The target is the ribonuclease P protein component from Hahella.

Target sequence: MSTYEFPRSLRLLKPGDFRNVFEQAEYKAGHPALLLLARSNQCNCPRLGLVIAKRNVKLSTGRNRVKRIIRDRFRLQQHQLPPIDIVVIARRPLADIDNAELHQCMVKLLAKLSRQYESNPPDRSSSSTA

Starting nanobody, numbered sequentially along the chain: QVQLVESGGGLVQAGGSLRLSCAASGLTDDIYYMAWFRRAPGKEREFVAAINLLMGLTYYADSVKGRFTISRDHAKNTVSLQMNSLRPEDTAVYYCAALEGVEFPRIFRAENYDYWGQGTRVTVSA

Modelled complex:
Amino acid sequence: MSTYEFPRSLRLLKPGDFRNVFEQAEYKAGHPALLLLARSNQCNCPRLGLVIAKRNVKLSTGRNRVKRIIRDRFRLQQHQLPPIDIVVIARRPLADIDNAELHQCMVKLLAKLSRQYESNPPDRSSSSTA
Amino acid sequence: QVQLVESGGGLVQAGGSLRLSCAASGLTDDIYYMAWFRRAPGKEREFVAAINLLMGLTYYADSVKGRFTISRDHAKNTVSLQMNSLRPEDTAVYYCAALEGVEFPRIFRAENYDYWGQGTRVTVSA
Repeated sequence: MSTYEFPRSLRLLKPGDFRNVFEQAEYKAGHPALLLLARSNQCNCPRLGLVIAKRNVKLSTGRNRVKRIIRDRFRLQQHQLPPIDIVVIARRPLADIDNAELHQCMVKLLAKLSRQYESNPPDRSSSSTA
Repeated sequence: QVQLVESGGGLVQAGGSLRLSCAASGLTDDIYYMAWFRRAPGKEREFVAAINLLMGLTYYADSVKGRFTISRDHAKNTVSLQMNSLRPEDTAVYYCAALEGVEFPRIFRAENYDYWGQGTRVTVSA
């Protein structure tokens, strides 16, 4: 059954989940306001983690606003995304981007990750001897 | 302008402890890693430890794992290196460095770092 909820199973919650993406990113999509790093996972679904640091978005209300929009865009596109772990990293201009532009930015960046995945799927092959 | 100033070096007996600090000013939003490198006499700079400024993730050279701890003090805008169980081979000039960019493999090589401090000397006597 397809849902558009954002349960814990679609979230990167552990430091190890973030470390894995930072250290072994397979896909990257950039914008002046945002950087997305991604790596294929073993979960049949996409997962999202956010790094919206105070040094990039100073006001807590601003950080909450951008987090909400990014989560909403991910939630609504989840069934069109491949099984990748995505870390969204704030850059300085993010604080000044309006809501409509942020929505469009996320649409384009998620689509770019999907295209990269389709063009260079994860290498799951290992040596096997019959 | 980015400036890094190390402090806390000195003479210590083997088995002892020392805490180095790196006071950072002028850090840009593009600096995602800070690290400690060291140079023993007659040798090249070698990686000691790094910290990811976004998530606080830490990385260590095998020779110092379990003995050294890198940390960040947001209140003082400093990065520190707590060095425990010191050995004579830890004797070196220790340098604080900062790296622009997020690319993880770049953190281990001194030539990739964009900003450097002047260094602080650590001597560990037998």

The structures and outcomes described here are computed predictions, and none has been checked by experiment.

## Mutant 1: F104N

The edit F104N replaces the binder's Phe104, a CDR3 residue resting against the target's Glu23. With this edit, the complex is predicted to form less readily. The mutant has no reliable pose, but a small amide plausibly cannot cover the surface that a ring does. The starting design remains the incumbent, the best so far.

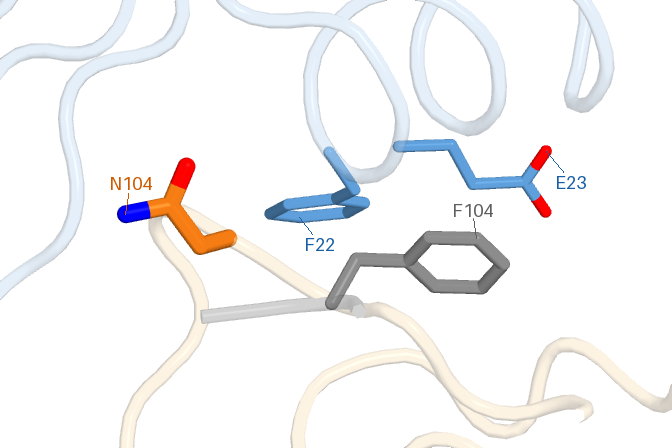
F104N is shown near the target's Phe22 and Glu23, with the old side chain gray, the new one orange and target residues blue. Throughout, dashed lines are the polar contacts of just the one model drawn; the text follows the consensus of the predictions, so the two can differ.

## Mutant 2: E103D

E103D shortens Glu103 in CDR3, which forms a salt bridge with the target's Lys28. The mutant is expected to be about as able to bind as the incumbent, which stays. Asp103 keeps the bridge, suggesting that either length of acid suffices. Elsewhere, the binder's Asp29 gains a hydrogen bond to the target's Arg92 backbone and its Tyr32 meets the target's Leu35, while its Val102 leaves the target's Phe22.

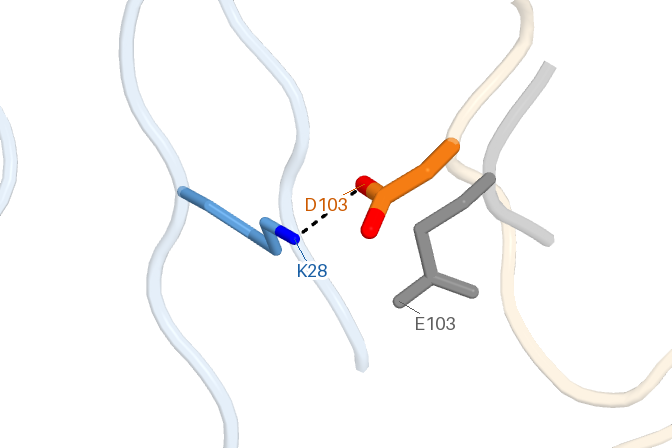
E103D is shown with the target's Lys28.

## Mutant 3: D29E

D29E lengthens Asp29 in CDR1, which lies against the target's Arg92, pairs with its charge, and makes a backbone hydrogen bond to the target's Arg55. Computationally, the mutant binds comparably to the incumbent and is not kept. Glu29 retains the packing and salt bridge, trading the Arg55 bond for one to the Arg92 backbone, probably an even exchange.

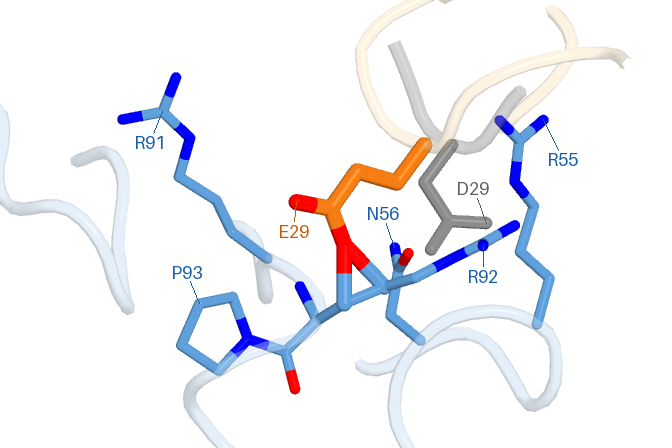
D29E is shown among the target's Arg55, Asn56, Arg91, Arg92 and Pro93.

## Mutant 4: F104Y

F104Y adds a hydroxyl to the binder ring that contacts the target's Glu23. In the model, this makes the binder less sticky toward the target, and the edit is dropped. Tyr104 cannot be placed with confidence; perhaps its hydroxyl lacks room or is costly to remove from water.

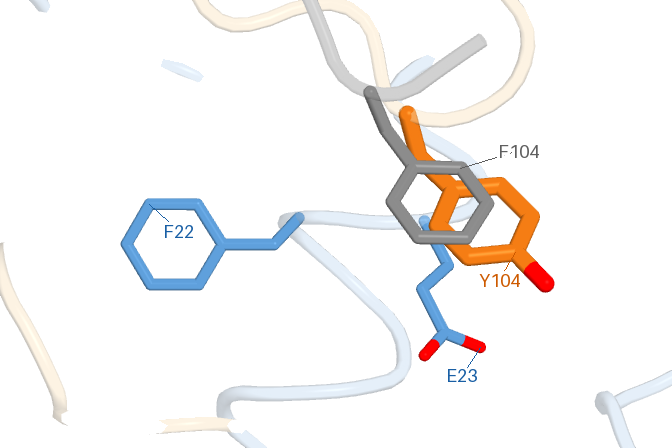
F104Y appears beside the target's Phe22 and Glu23.

## Mutant 5: L57Q

L57Q puts a polar side chain in place of Leu57 in CDR2, which leans on the target's Arg19. Predicted binding suffers badly, so leucine stays. No dependable pose emerges, but arginine has a hydrocarbon stem beneath its charged tip, and leucine probably suits that surface better than glutamine does.

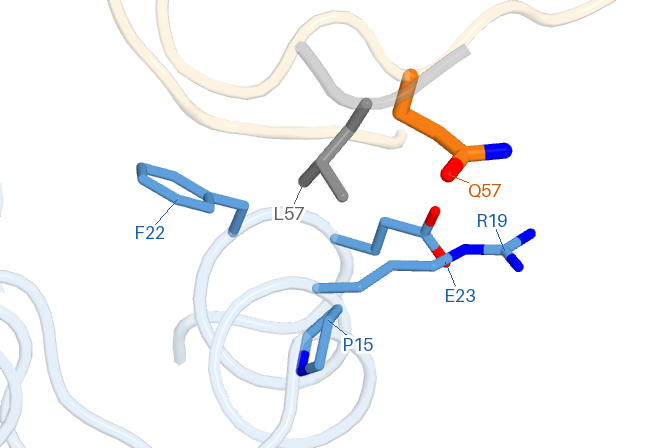
L57Q is shown with the target's Pro15, Arg19, Phe22 and Glu23.

## Mutant 6: N52V

N52V changes Asn52 in CDR2, which only grazes the target's Phe22. The computed outcome is a steep decline in binding, and the incumbent stands. The new pose is uncertain, and so faint an original contact does not explain the loss. The asparagine may help shape its own loop.

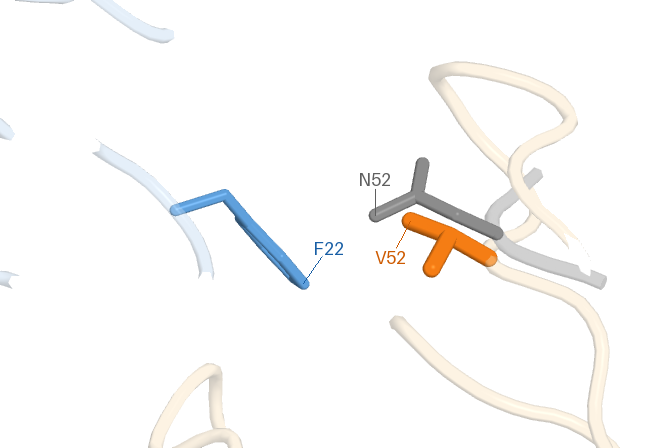
N52V appears next to the target's Phe22.

## Mutant 7: F104E

F104E substitutes an acid for the binder ring lying against the target's Glu23. If the binder takes this edit, the complex is expected to form far less readily, so it is set aside. There is no trustworthy pose, though lost packing and repulsion between two negative charges are likely causes.

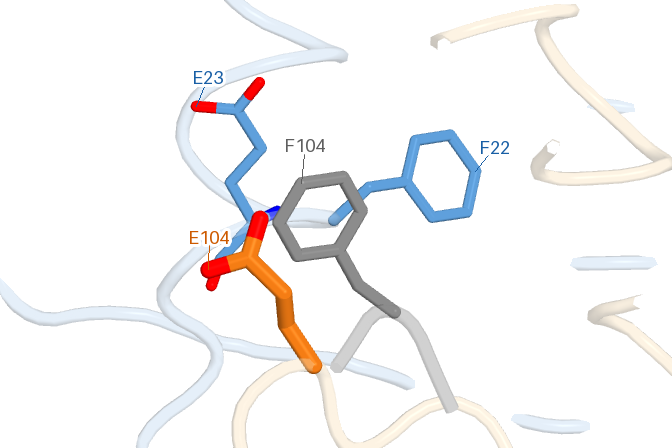
F104E is shown beside the target's Phe22 and Glu23.

## Mutant 8: T58P

T58P replaces Thr58 in CDR2, which makes a backbone hydrogen bond to the target's Arg19. The mutant is predicted to be better able to bind and becomes the incumbent. Pro58 loses that bond and only brushes Arg19, while the target's Phe22 gains contact with the binder's Leu57 and loses it with Val102. Proline restricts the backbone, so it may hold CDR2 in a shape worth more than the lost bond.

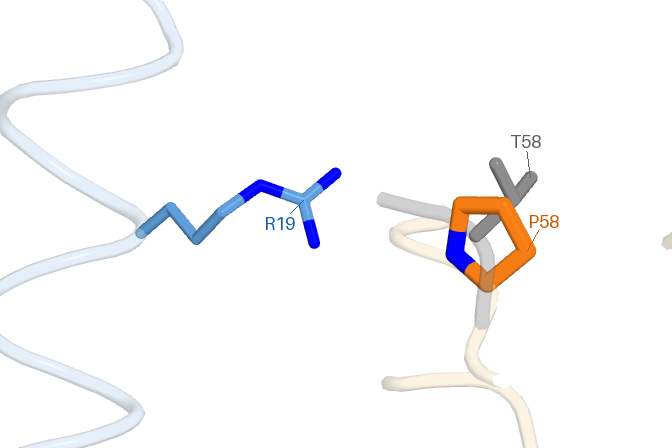
T58P is shown with the target's Arg19.

## Mutant 9: F104Y

F104Y is now made in the binder carrying Pro58, where Phe104 still meets the target's Glu23. Computationally, it binds much less favorably than the incumbent and is discarded. Again the pose is unresolved, but the hydroxyl seems unwelcome with either version of CDR2.

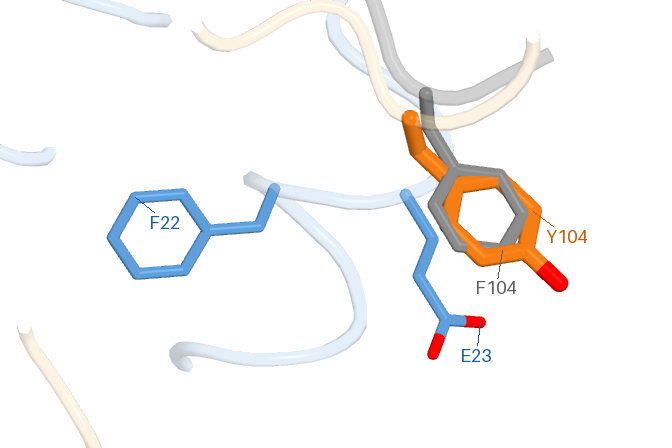
F104Y in the Pro58 binder appears with the target's Phe22 and Glu23.

## Mutant 10: F104I

F104I exchanges the binder ring on the target's Glu23 for a branched hydrocarbon. The edit renders the modelled binder far less sticky and is not carried forward. Its contacts cannot be read reliably, but hydrophobicity alone appears insufficient here.

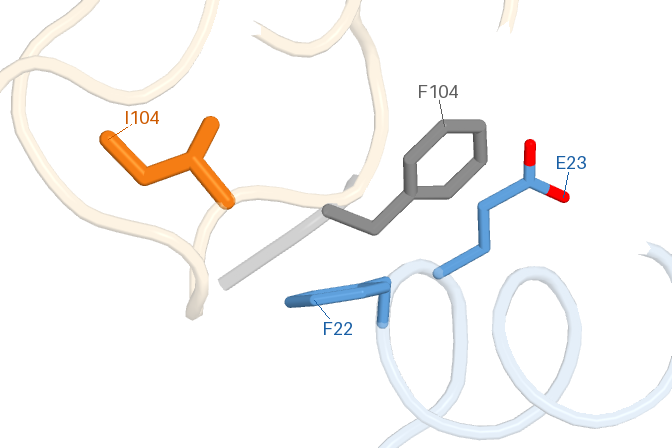
F104I is shown near the target's Phe22 and Glu23.

## Mutant 11: N52F

N52F installs an aromatic ring where the binder's Asn52 scarcely reaches the target's Phe22. Modelled binding suffers greatly, and asparagine stays. Two nearby rings might stack, but no convincing pose supports that here. The larger side chain may instead disturb CDR2.

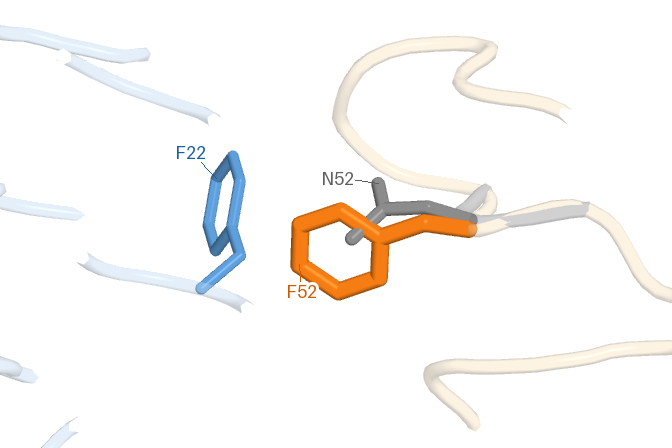
N52F, laid onto the incumbent's pose, is shown with the target's Phe22.

## Mutant 12: F104V

F104V shrinks the binder side chain that rests on the target's Glu23. The predicted outcome is a decline in binding, leaving the incumbent in place. Val104 contacts both Phe22 and Glu23 on the target, but the binder's Tyr59 loses its hydrogen bond to Glu23. That loss may contribute, along with valine's smaller surface: touching more residues need not mean fitting better.

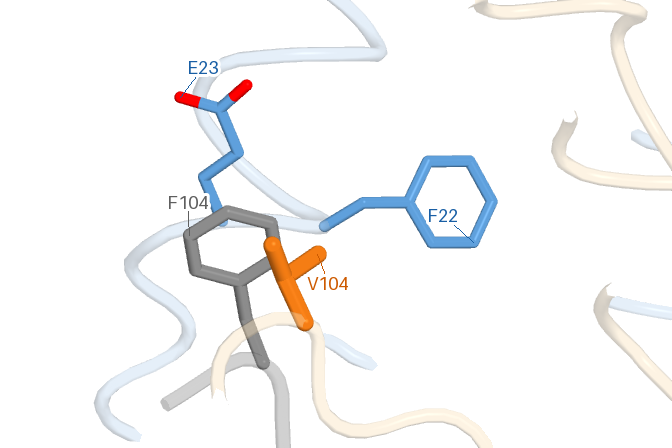
F104V appears with the target's Phe22 and Glu23.

## Mutant 13: N52Y

N52Y puts a ring with a polar tip in place of the binder's Asn52, which lightly touches the target's Phe22. With this edit, the complex is predicted to form far less readily, and the mutant is dropped. Its pose is also uncertain. Since compact valine fares poorly too, the common problem may be losing asparagine's particular shape and hydrogen bonding, beyond any crowding.

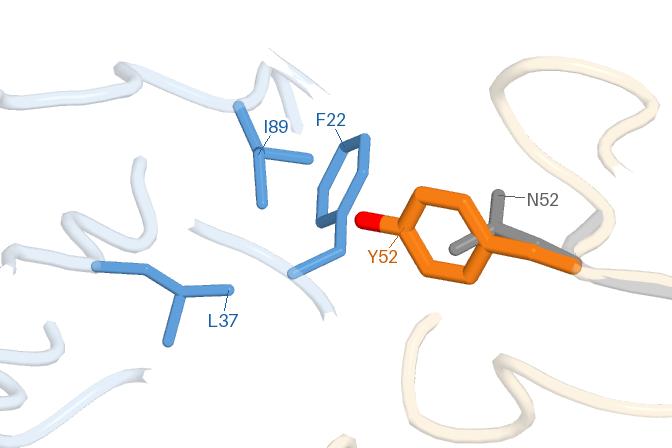
N52Y, laid onto the incumbent's pose, is shown with the target's Phe22, Leu37 and Ile89.

## Mutant 14: V102I

V102I adds one carbon to Val102 in CDR3, which in the incumbent sits against the target's Leu37. The mutant is expected to be better able to bind and takes over as incumbent. Ile102 keeps that contact and also reaches the target's Phe22 and Leu35, probably filling this hydrophobic patch more completely.

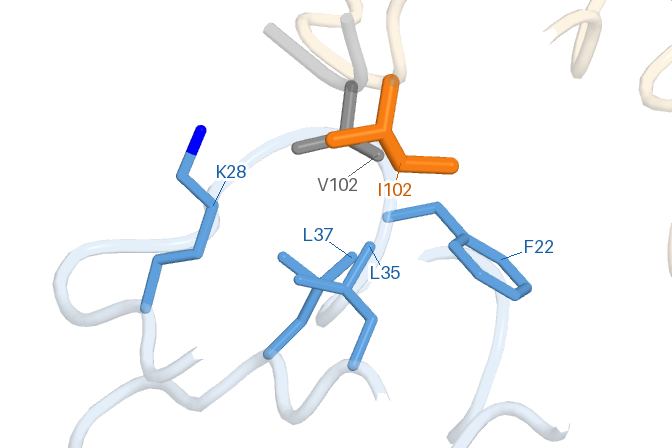
V102I is shown among the target's Phe22, Lys28, Leu35 and Leu37.

## Mutant 15: L57F

L57F enlarges the binder's Leu57, now in contact with the target's Arg19 and Phe22. Computationally, the mutant binds more favorably than the incumbent and replaces it. Phe57 holds both contacts and adds the target's Pro15 and Phe18. A broad nonpolar ring likely covers more of this helical surface, a reading consistent with the poor prediction for glutamine.

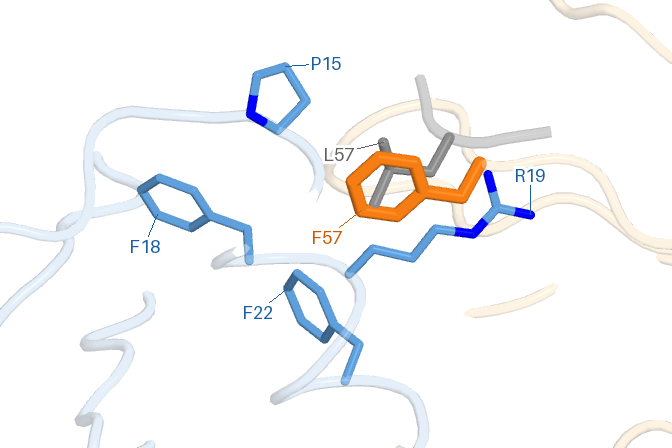
L57F is shown with the target's Pro15, Phe18, Arg19 and Phe22.

## What the predictions favor

The best design in the series carries T58P+V102I+L57F and is predicted to bind far better than the start.

Its sequence: QVQLVESGGGLVQAGGSLRLSCAASGLTDDIYYMAWFRRAPGKEREFVAAINLLMGFPYYADSVKGRFTISRDHAKNTVSLQMNSLRPEDTAVYYCAALEGIEFPRIFRAENYDYWGQGTRVTVSA

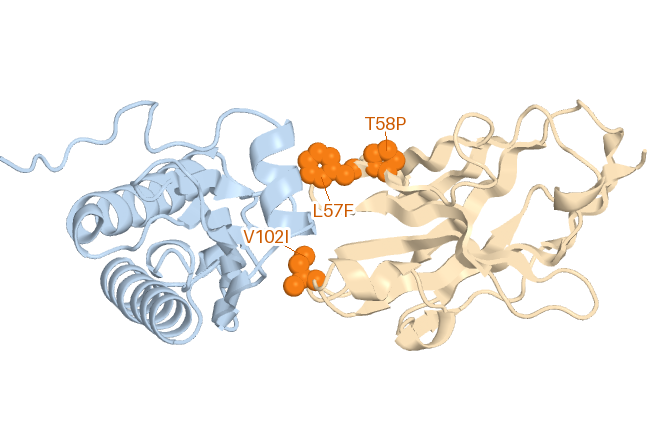
The final complex is shown with the target pale blue, the binder pale orange and the side chains of T58P+V102I+L57F as orange spheres.

In this confidently modelled interface, the predictions favor nonpolar side chains around the target's Phe22. The binder's Leu54, Met55, Phe57 and Ile102 all touch it, extending to the target's helical Pro15, Phe18 and Arg19 and its strand residues Leu35, Leu37, Val51 and Ile89. Among the residues compared, phenylalanine is preferred at binder position 57, proline at 58 and isoleucine at 102.

Polar partners complete the site. The binder's Glu103 and Asp30 form salt bridges with the target's Lys28 and Arg91, respectively. Its Asp29 hydrogen-bonds to the target's Arg92 backbone and its Tyr59 to the target's Glu23, while its Tyr32 rests on the target's Leu35. Either acid appears acceptable at 29 and 103; positions 30, 32, 54, 55 and 59 are not varied, so their preferences remain open.

Finally, the predictions favor keeping the binder's Phe104 and Asn52 despite their modest contacts. They argue against polar, acidic or branched replacements at 104, including even tyrosine, against valine or aromatic rings at 52, and against glutamine at 57.